The target is a gamma-glutamylcyclotransferase family protein from Pseudomonadota.

Target sequence: MHKVFVFGTLKEGFPNFKTNKGIRYRGDFKTKERYPLYLVGERFSPWLVLQSGEGYPVKGQVFEVSDNVLAEMDALERITAVDGYRKVSVPVICLESGDEINVLAYGKPPEMLQSVEVMQELAGEYGLEHAALYRSRSAT

Starting minibinder: MTVRIVAYDKKTKELSYEDYEVEDGLSYDELRDVIEEYAEENGVTYDIRLMDEATLDIYAYEIDEYGNTTFEKVGGDYDDDDN

Folding the sequences together gives this model.
Amino acid sequence: MHKVFVFGTLKEGFPNFKTNKGIRYRGDFKTKERYPLYLVGERFSPWLVLQSGEGYPVKGQVFEVSDNVLAEMDALERITAVDGYRKVSVPVICLESGDEINVLAYGKPPEMLQSVEVMQELAGEYGLEHAALYRSRSAT
Amino acid sequence: MTVRIVAYDKKTKELSYEDYEVEDGLSYDELRDVIEEYAEENGVTYDIRLMDEATLDIYAYEIDEYGNTTFEKVGGDYDDDDN
């Protein structure tokens, strides 16, 4: 089983959770390091930008996934594509216990910001007011 | 039930929202009436979203430069690369 950190639409209580095949691991987490978190483009896609030390600690949730589920997520996030996400290991801290673990996250390298419109900078948390702006590709 | 109406102004990059209690089981046309009333009362002429907080379905209400309006579901179903 792998631990995957989600911070956006895949979170429990958020629009894409019903497609999340993971089992929730403990309560709530935050990244140990600061990362920029943006809403990007006309779909208002949430981007964790892989430039640690900038932005805020990012709040999210951790899910345990099988090898097969992780492979499906890698394909969905298009980790081998030039414009896709990058799968990285990041330290996160359990908000309830203070325990630190290393987990997988899908983020965007900072150079990808050059070709997109940043609609909003978030203070480390993706809320329902941000999710309401999200536009899925299948709706277009 | 609760619906969240969210407005985003692309020129100012300002986000605002309000929560409303509405009757359960509103139809598509009744949800359109809710967001249209919001737009009229607040003088909003840009893109507005309504989220059904029970289903997490997301609807977009748009008014073009000619005054034509659209209301369509734009989220709540998954097949995207965003996490």

Every structure and effect reported here comes from a computational prediction of the interface, not from measurement.

## Variant 1: Tyr17Met + Gly75Leu

Binder Tyr17 rests against target Glu129, and binder Gly75 grazes target Ser136. The predicted verdict on changing both is detrimental. Met17 keeps its partner, while Leu75 reaches target Pro15 and Tyr134. These contacts do not explain the loss.

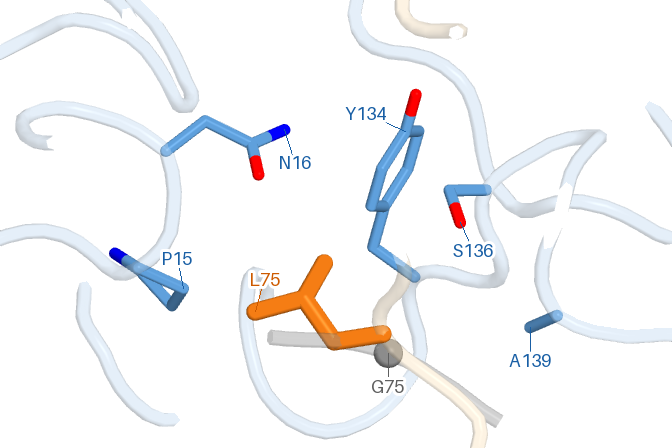
Gly75Leu near target Pro15, Tyr134 and Ser136, with the old residue gray, the new one orange and target residues blue. Here and below, any dashes link polar atoms that lie close in one sampled model; the text follows the consensus of the predictions, so the two can differ.

## Variant 2: Tyr8Ile + Lys13Arg

Binder Tyr8 lies against target Phe44, Met119 and Leu133 and hydrogen-bonds to the Met119 backbone; binder Lys13 bonds to the backbone of target Val118. The substitutions sharply reduce predicted affinity, leaving no reliable binding pose. Isoleucine lacks tyrosine's reach and hydroxyl, a plausible cause, although Arg13 may contribute.

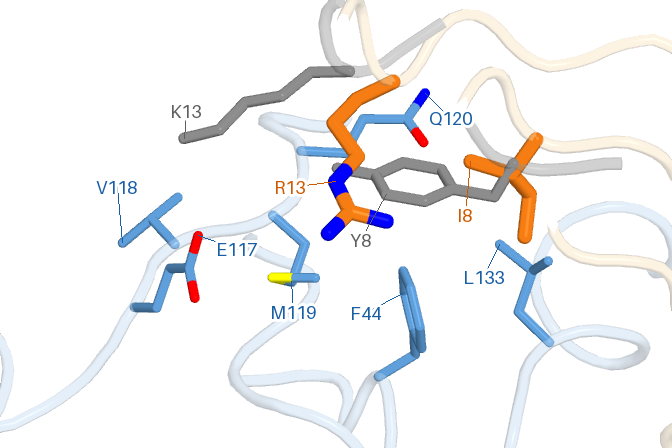
Tyr8Ile + Lys13Arg with target Phe44, Val118, Met119 and Leu133.

## Variant 3: Arg49Lys + Leu56Glu

Binder Arg49 contacts target Ala132 and Leu133, while binder Leu56 covers target Phe14 and Pro15. This variant is expected to bind far more loosely, and its placement becomes uncertain. Lysine keeps the charge but loses arginine's broad hydrogen-bonding group, and glutamate puts charge beside a nonpolar patch. Either could be responsible.

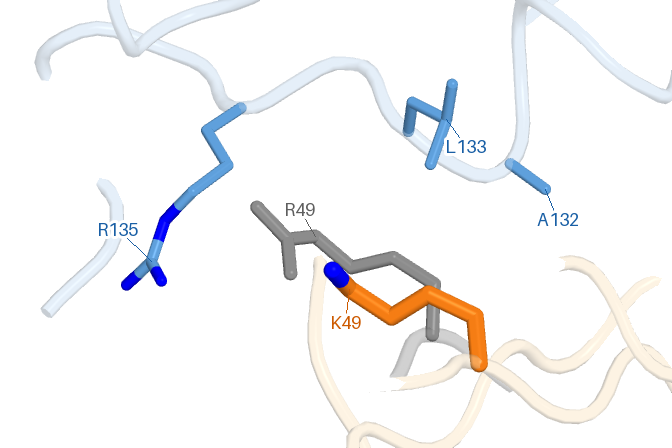
Arg49Lys with target Ala132, Leu133 and Arg135.

## Variant 4: Tyr8Lys + Tyr78Phe

Binder Tyr8 occupies the target's Phe44, Met119 and Leu133 patch, whereas the binder's loop residue Tyr78 only brushes target Asn16 and Thr19. The computed verdict is strongly detrimental, with no dependable pose. Lysine probably suits that hydrophobic patch poorly, though its effect is not isolated.

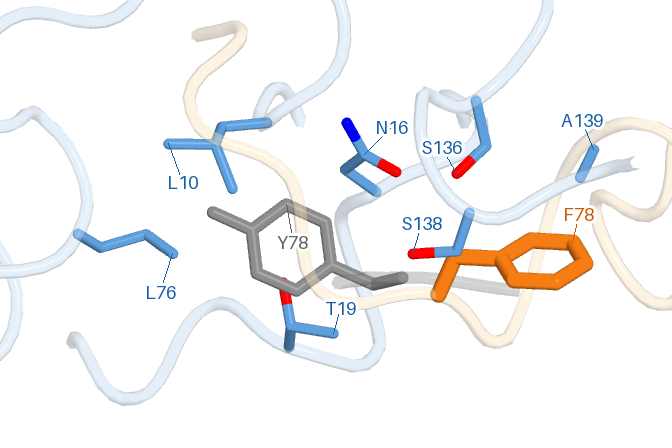
Tyr78Phe with target Asn16, Thr19, Ser136 and Ala139.

## Variant 5: Leu56Asn + Tyr78Phe

Binder Leu56, on strand 4, touches target Phe14 and Pro15; binder Tyr78 skims target Asn16 and Thr19. The pair reduces modelled affinity. Asn56 retains only Phe14, and Phe78 settles against target Ser136 and Ala139. Losing either the Pro15 contact or the tyrosine hydroxyl may matter in this setting.

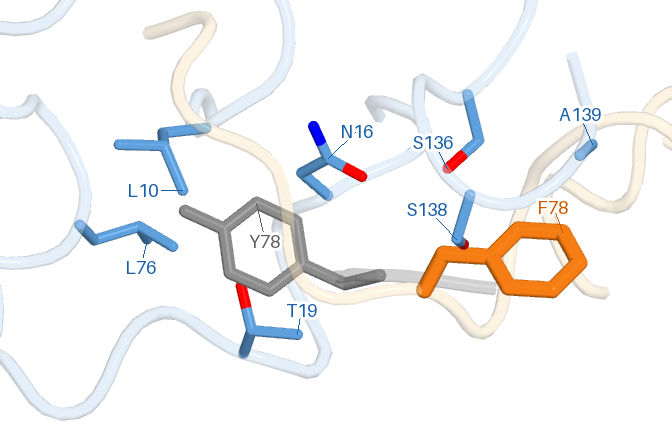
Tyr78Phe among target Asn16, Thr19, Ser136 and Ala139.

## Variant 6: Tyr46Asp + Asn83Asp

Binder Tyr46 has no lasting target contact. The binder's terminal Asn83 touches target Phe7 and Leu10 and makes backbone hydrogen bonds with Gly8 and Thr9. The variant is predicted to bind about as well as the starting design, which remains the best design so far. Asp83 leaves that loop for salt bridges with target Arg78 and Arg137, perhaps an even trade.

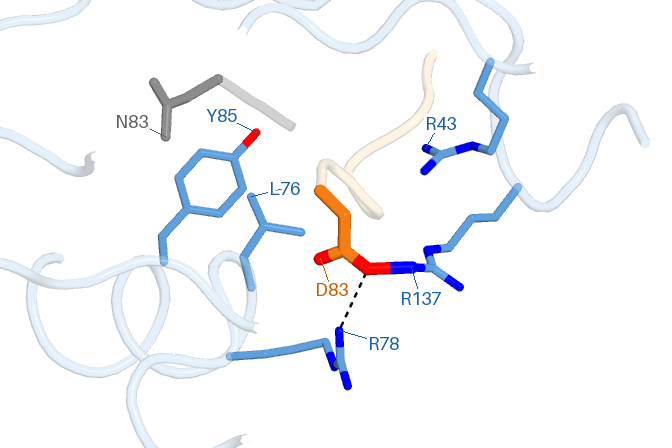
Asn83Asp with target Arg43, Arg78 and Arg137, the old binder superimposed on the new pose.

## Variant 7: Met51Tyr + Lys73Tyr

Binder Met51, on strand 3, meets target Leu128, Ala131 and Ala132; binder Lys73 just reaches target Ala139. The predicted verdict is beneficial, and both changes carry forward. Tyr51 keeps target Leu128 and Ala132, adds Pro15 and hydrogen-bonds to the Gly13 backbone. Tyr73 makes only glancing contact. Tyr51's bridge between a target helix and loop is the likelier explanation, but neither change is tested alone.

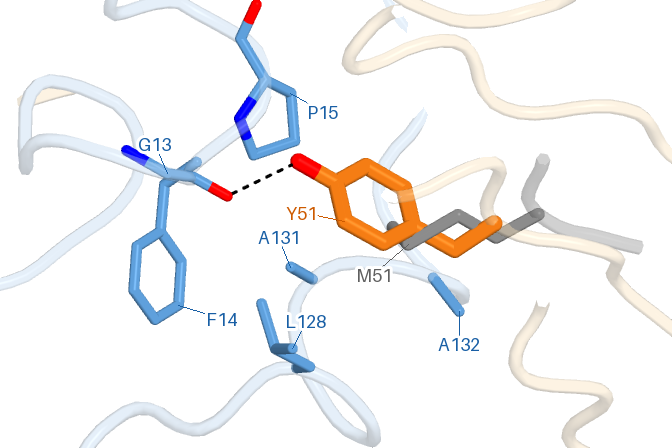
Met51Tyr with target Gly13, Pro15, Leu128 and Ala132.

## Variant 8: Gly75Leu + Asn83Ile

Binder Gly75 lightly touches target Ser136, and binder Asn83 lies against target Phe7 and Leu10, with backbone bonds to Phe7 and Gly8. The substitutions greatly reduce predicted affinity, and no trustworthy pose emerges. Leucine may restrict a loop that needs glycine's flexibility, while isoleucine may suit the target's polar backbone groups poorly.

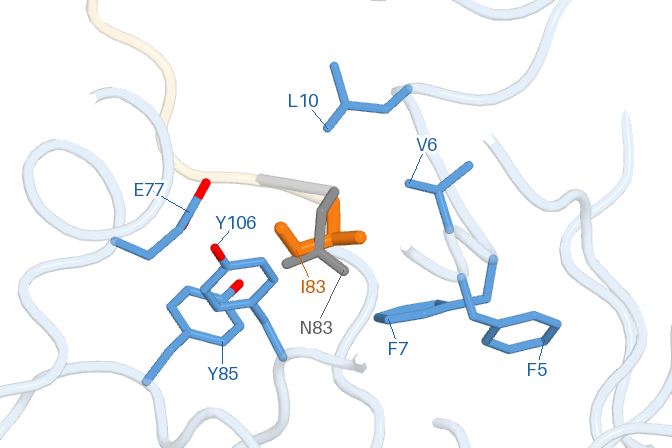
Asn83Ile with target Phe7, Leu10 and Glu77.

## Variant 9: Tyr28Phe + Arg49Pro

Binder Tyr28, in the helix, has no persistent target contact. Binder Arg49 now hydrogen-bonds to the backbones of target Ala132, Leu133 and Tyr134. This variant is modelled to bind much more loosely and cannot be placed reliably. Proline cannot supply those bonds and probably distorts strand 3, making it the likelier cause.

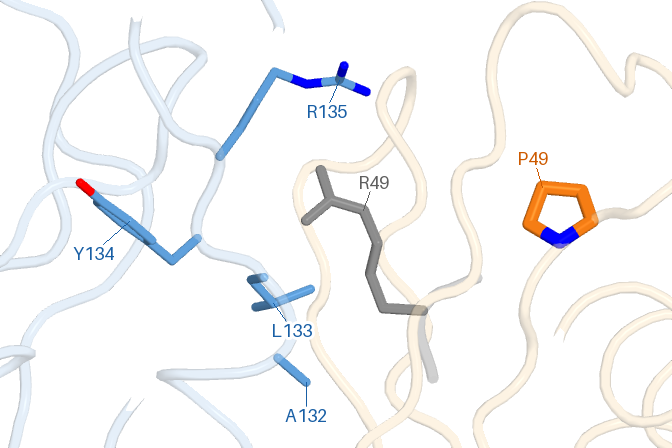
Arg49Pro with target Ala132 through Arg135, the variant superimposed on the earlier design's pose.

## Variant 10: Leu15Ile + Leu56Asn

Binder Leu15, on strand 2, now touches only target Glu129, and binder Leu56 contacts target Gly13, Phe17 and Lys18. The computed verdict is beneficial, and both changes stay. Ile15 adds target Gln120 and Leu133, while Asn56 meets target Gly13 and Phe14. Isoleucine's branched shape favors strands and may fill this surface better. Asn56 also appears in the weaker variant 5, so its own value is unclear.

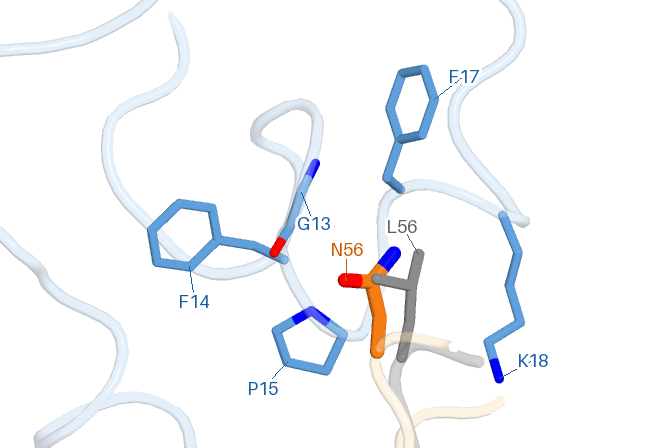
Leu56Asn with target Gly13, Phe14, Phe17 and Lys18.

## Variant 11: Glu14Asp + Asn83Asp

Binder Glu14 grazes target Gln120; binder Asn83 contacts target Phe7, Gly8 and Leu10 and hydrogen-bonds to Glu77. The pair enhances predicted affinity and joins the best design so far. Asp14 has no stable contact, while Asp83 hydrogen-bonds to the target backbone from Phe7 through Leu10. That loop's amide groups plausibly cradle the carboxylate. Asp83 sits elsewhere in variant 6, so any benefit seems to depend on context, and Asp14 may contribute.

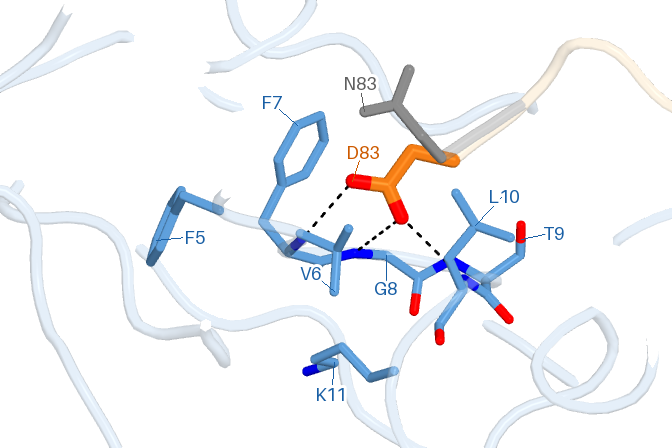
Asn83Asp with target Phe7, Gly8, Thr9 and Leu10.

## Variant 12: Glu53Asp + Asp57Thr

Binder Glu53 leans on target Leu128, and binder Asp57 forms a salt bridge with target Lys18. The predicted verdict is strongly detrimental. Neither replacement holds a target contact, and binder Arg49 loses its bond to target Ala132. Asp53 is probably too short, and Thr57 lacks the charge for a salt bridge.

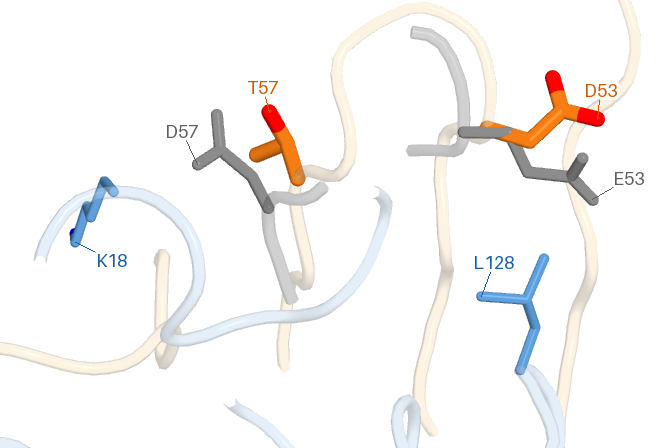
Glu53Asp + Asp57Thr with target Lys18 and Leu128.

## Variant 13: Ile15Leu + Arg49Glu

Binder Ile15 contacts target Gln120, Glu129 and Leu133. Binder Arg49 bonds to the target backbone close to the like-charged target Arg135. The substitutions greatly reduce computed affinity. Leu15 keeps only Glu129, and Glu49 gains a salt bridge with Arg135 but loses the backbone bonds. Pairing the charges apparently cannot repay the combined loss of hydrogen bonds and packing.

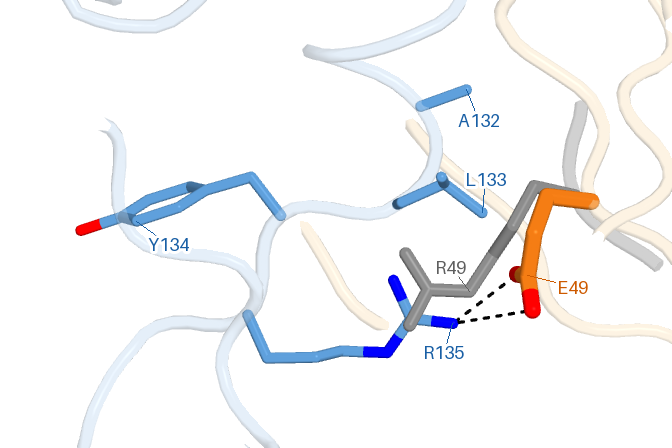
Arg49Glu with target Ala132, Leu133, Tyr134 and Arg135.

## Variant 14: Ile15Leu + Gly75Val

Binder Ile15 spans target Gln120, Glu129 and Leu133, and the backbone of binder Gly75 now hydrogen-bonds to target Ser136. This variant is expected to bind far more loosely, and its pose is unresolved. Leucine may again give up packing, while valine may prevent the loop shape that glycine allows.

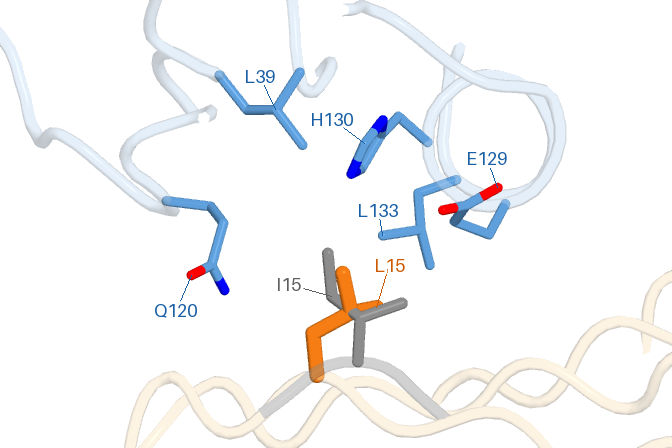
Ile15Leu with target Gln120, Glu129 and Leu133.

## Variant 15: Arg49Ser + Asp83Asn

Both binder residues engage target backbone: Arg49 at Ala132 through Tyr134, and Asp83 at Phe7 through Leu10. The modelled verdict is detrimental. Ser49 reaches only Ala132, and Asn83 stays at the loop but bonds only through its own backbone. Lost side-chain hydrogen bonds at either site could explain the decline.

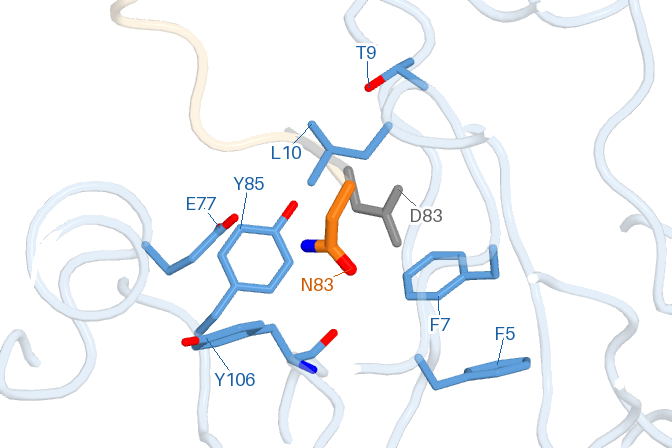
Asp83Asn with target Phe7, Thr9 and Leu10.

## Variant 16: Asn56His + Asp81Ile

Binder Asn56 touches target Gly13 and Phe14, while binder Asp81 forms salt bridges with target Arg43 and Arg137. The pair sharply reduces predicted affinity. His56 keeps both partners and adds a bond to the Gly13 backbone. Ile81 shifts to target Leu10, Asn16 and Leu76, and binder Asp80 loses its bonds to target Asn16 and Tyr134. Disruption of the acidic tail is the likelier cause, though His56 cannot be excluded.

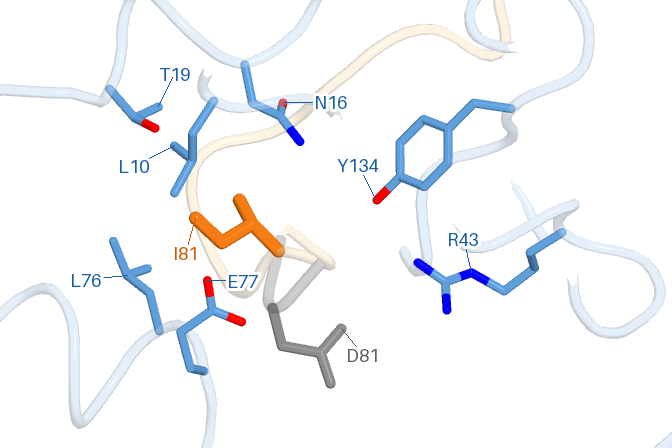
Asp81Ile with target Leu10, Asn16, Arg43 and Leu76.

## What the predictions favor

The best design overall is variant 11, carrying Glu14Asp + Leu15Ile + Met51Tyr + Leu56Asn + Lys73Tyr + Asn83Asp. It is predicted to bind far better than the starting design, with a confidently modelled interface.

Final sequence: MTVRIVAYDKKTKDISYEDYEVEDGLSYDELRDVIEEYAEENGVTYDIRLYDEATNDIYAYEIDEYGNTTFEYVGGDYDDDDD

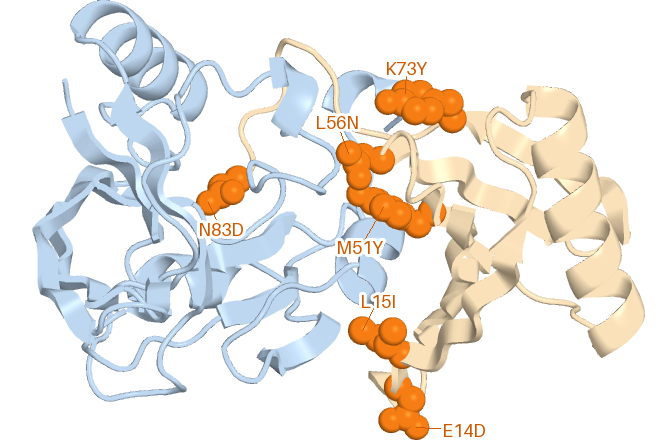
The final complex, with the target pale blue, the binder pale orange and side chains that differ from the start as orange spheres.

Because every change comes paired, preferences at single positions remain inferences. On the binder's strands, the predictions favor side chains that both pack and hydrogen-bond to target backbone: Tyr8 at target Met119, Arg49 along target Ala132 to Tyr134, and Tyr51 between target Gly13 and Leu128. Binder position 15 appears to prefer isoleucine to leucine, and position 56 accepts neutral asparagine alongside the other retained changes.

The predictions also favor binder acids facing the target's basic residues: Asp57 at Lys18, Glu62 and Glu72 at Arg135, and Asp80 to Asp82 around Arg43 and Arg137. The binder's tail does best with flexible Gly75 leading into it and Asp83 seated in the target's Phe7 to Leu10 loop.

They argue against replacing binder Tyr8 or Arg49, adding bulk at Gly75, putting hydrophobic residues at binder positions 81 or 83, and shortening Glu53 while neutralizing Asp57.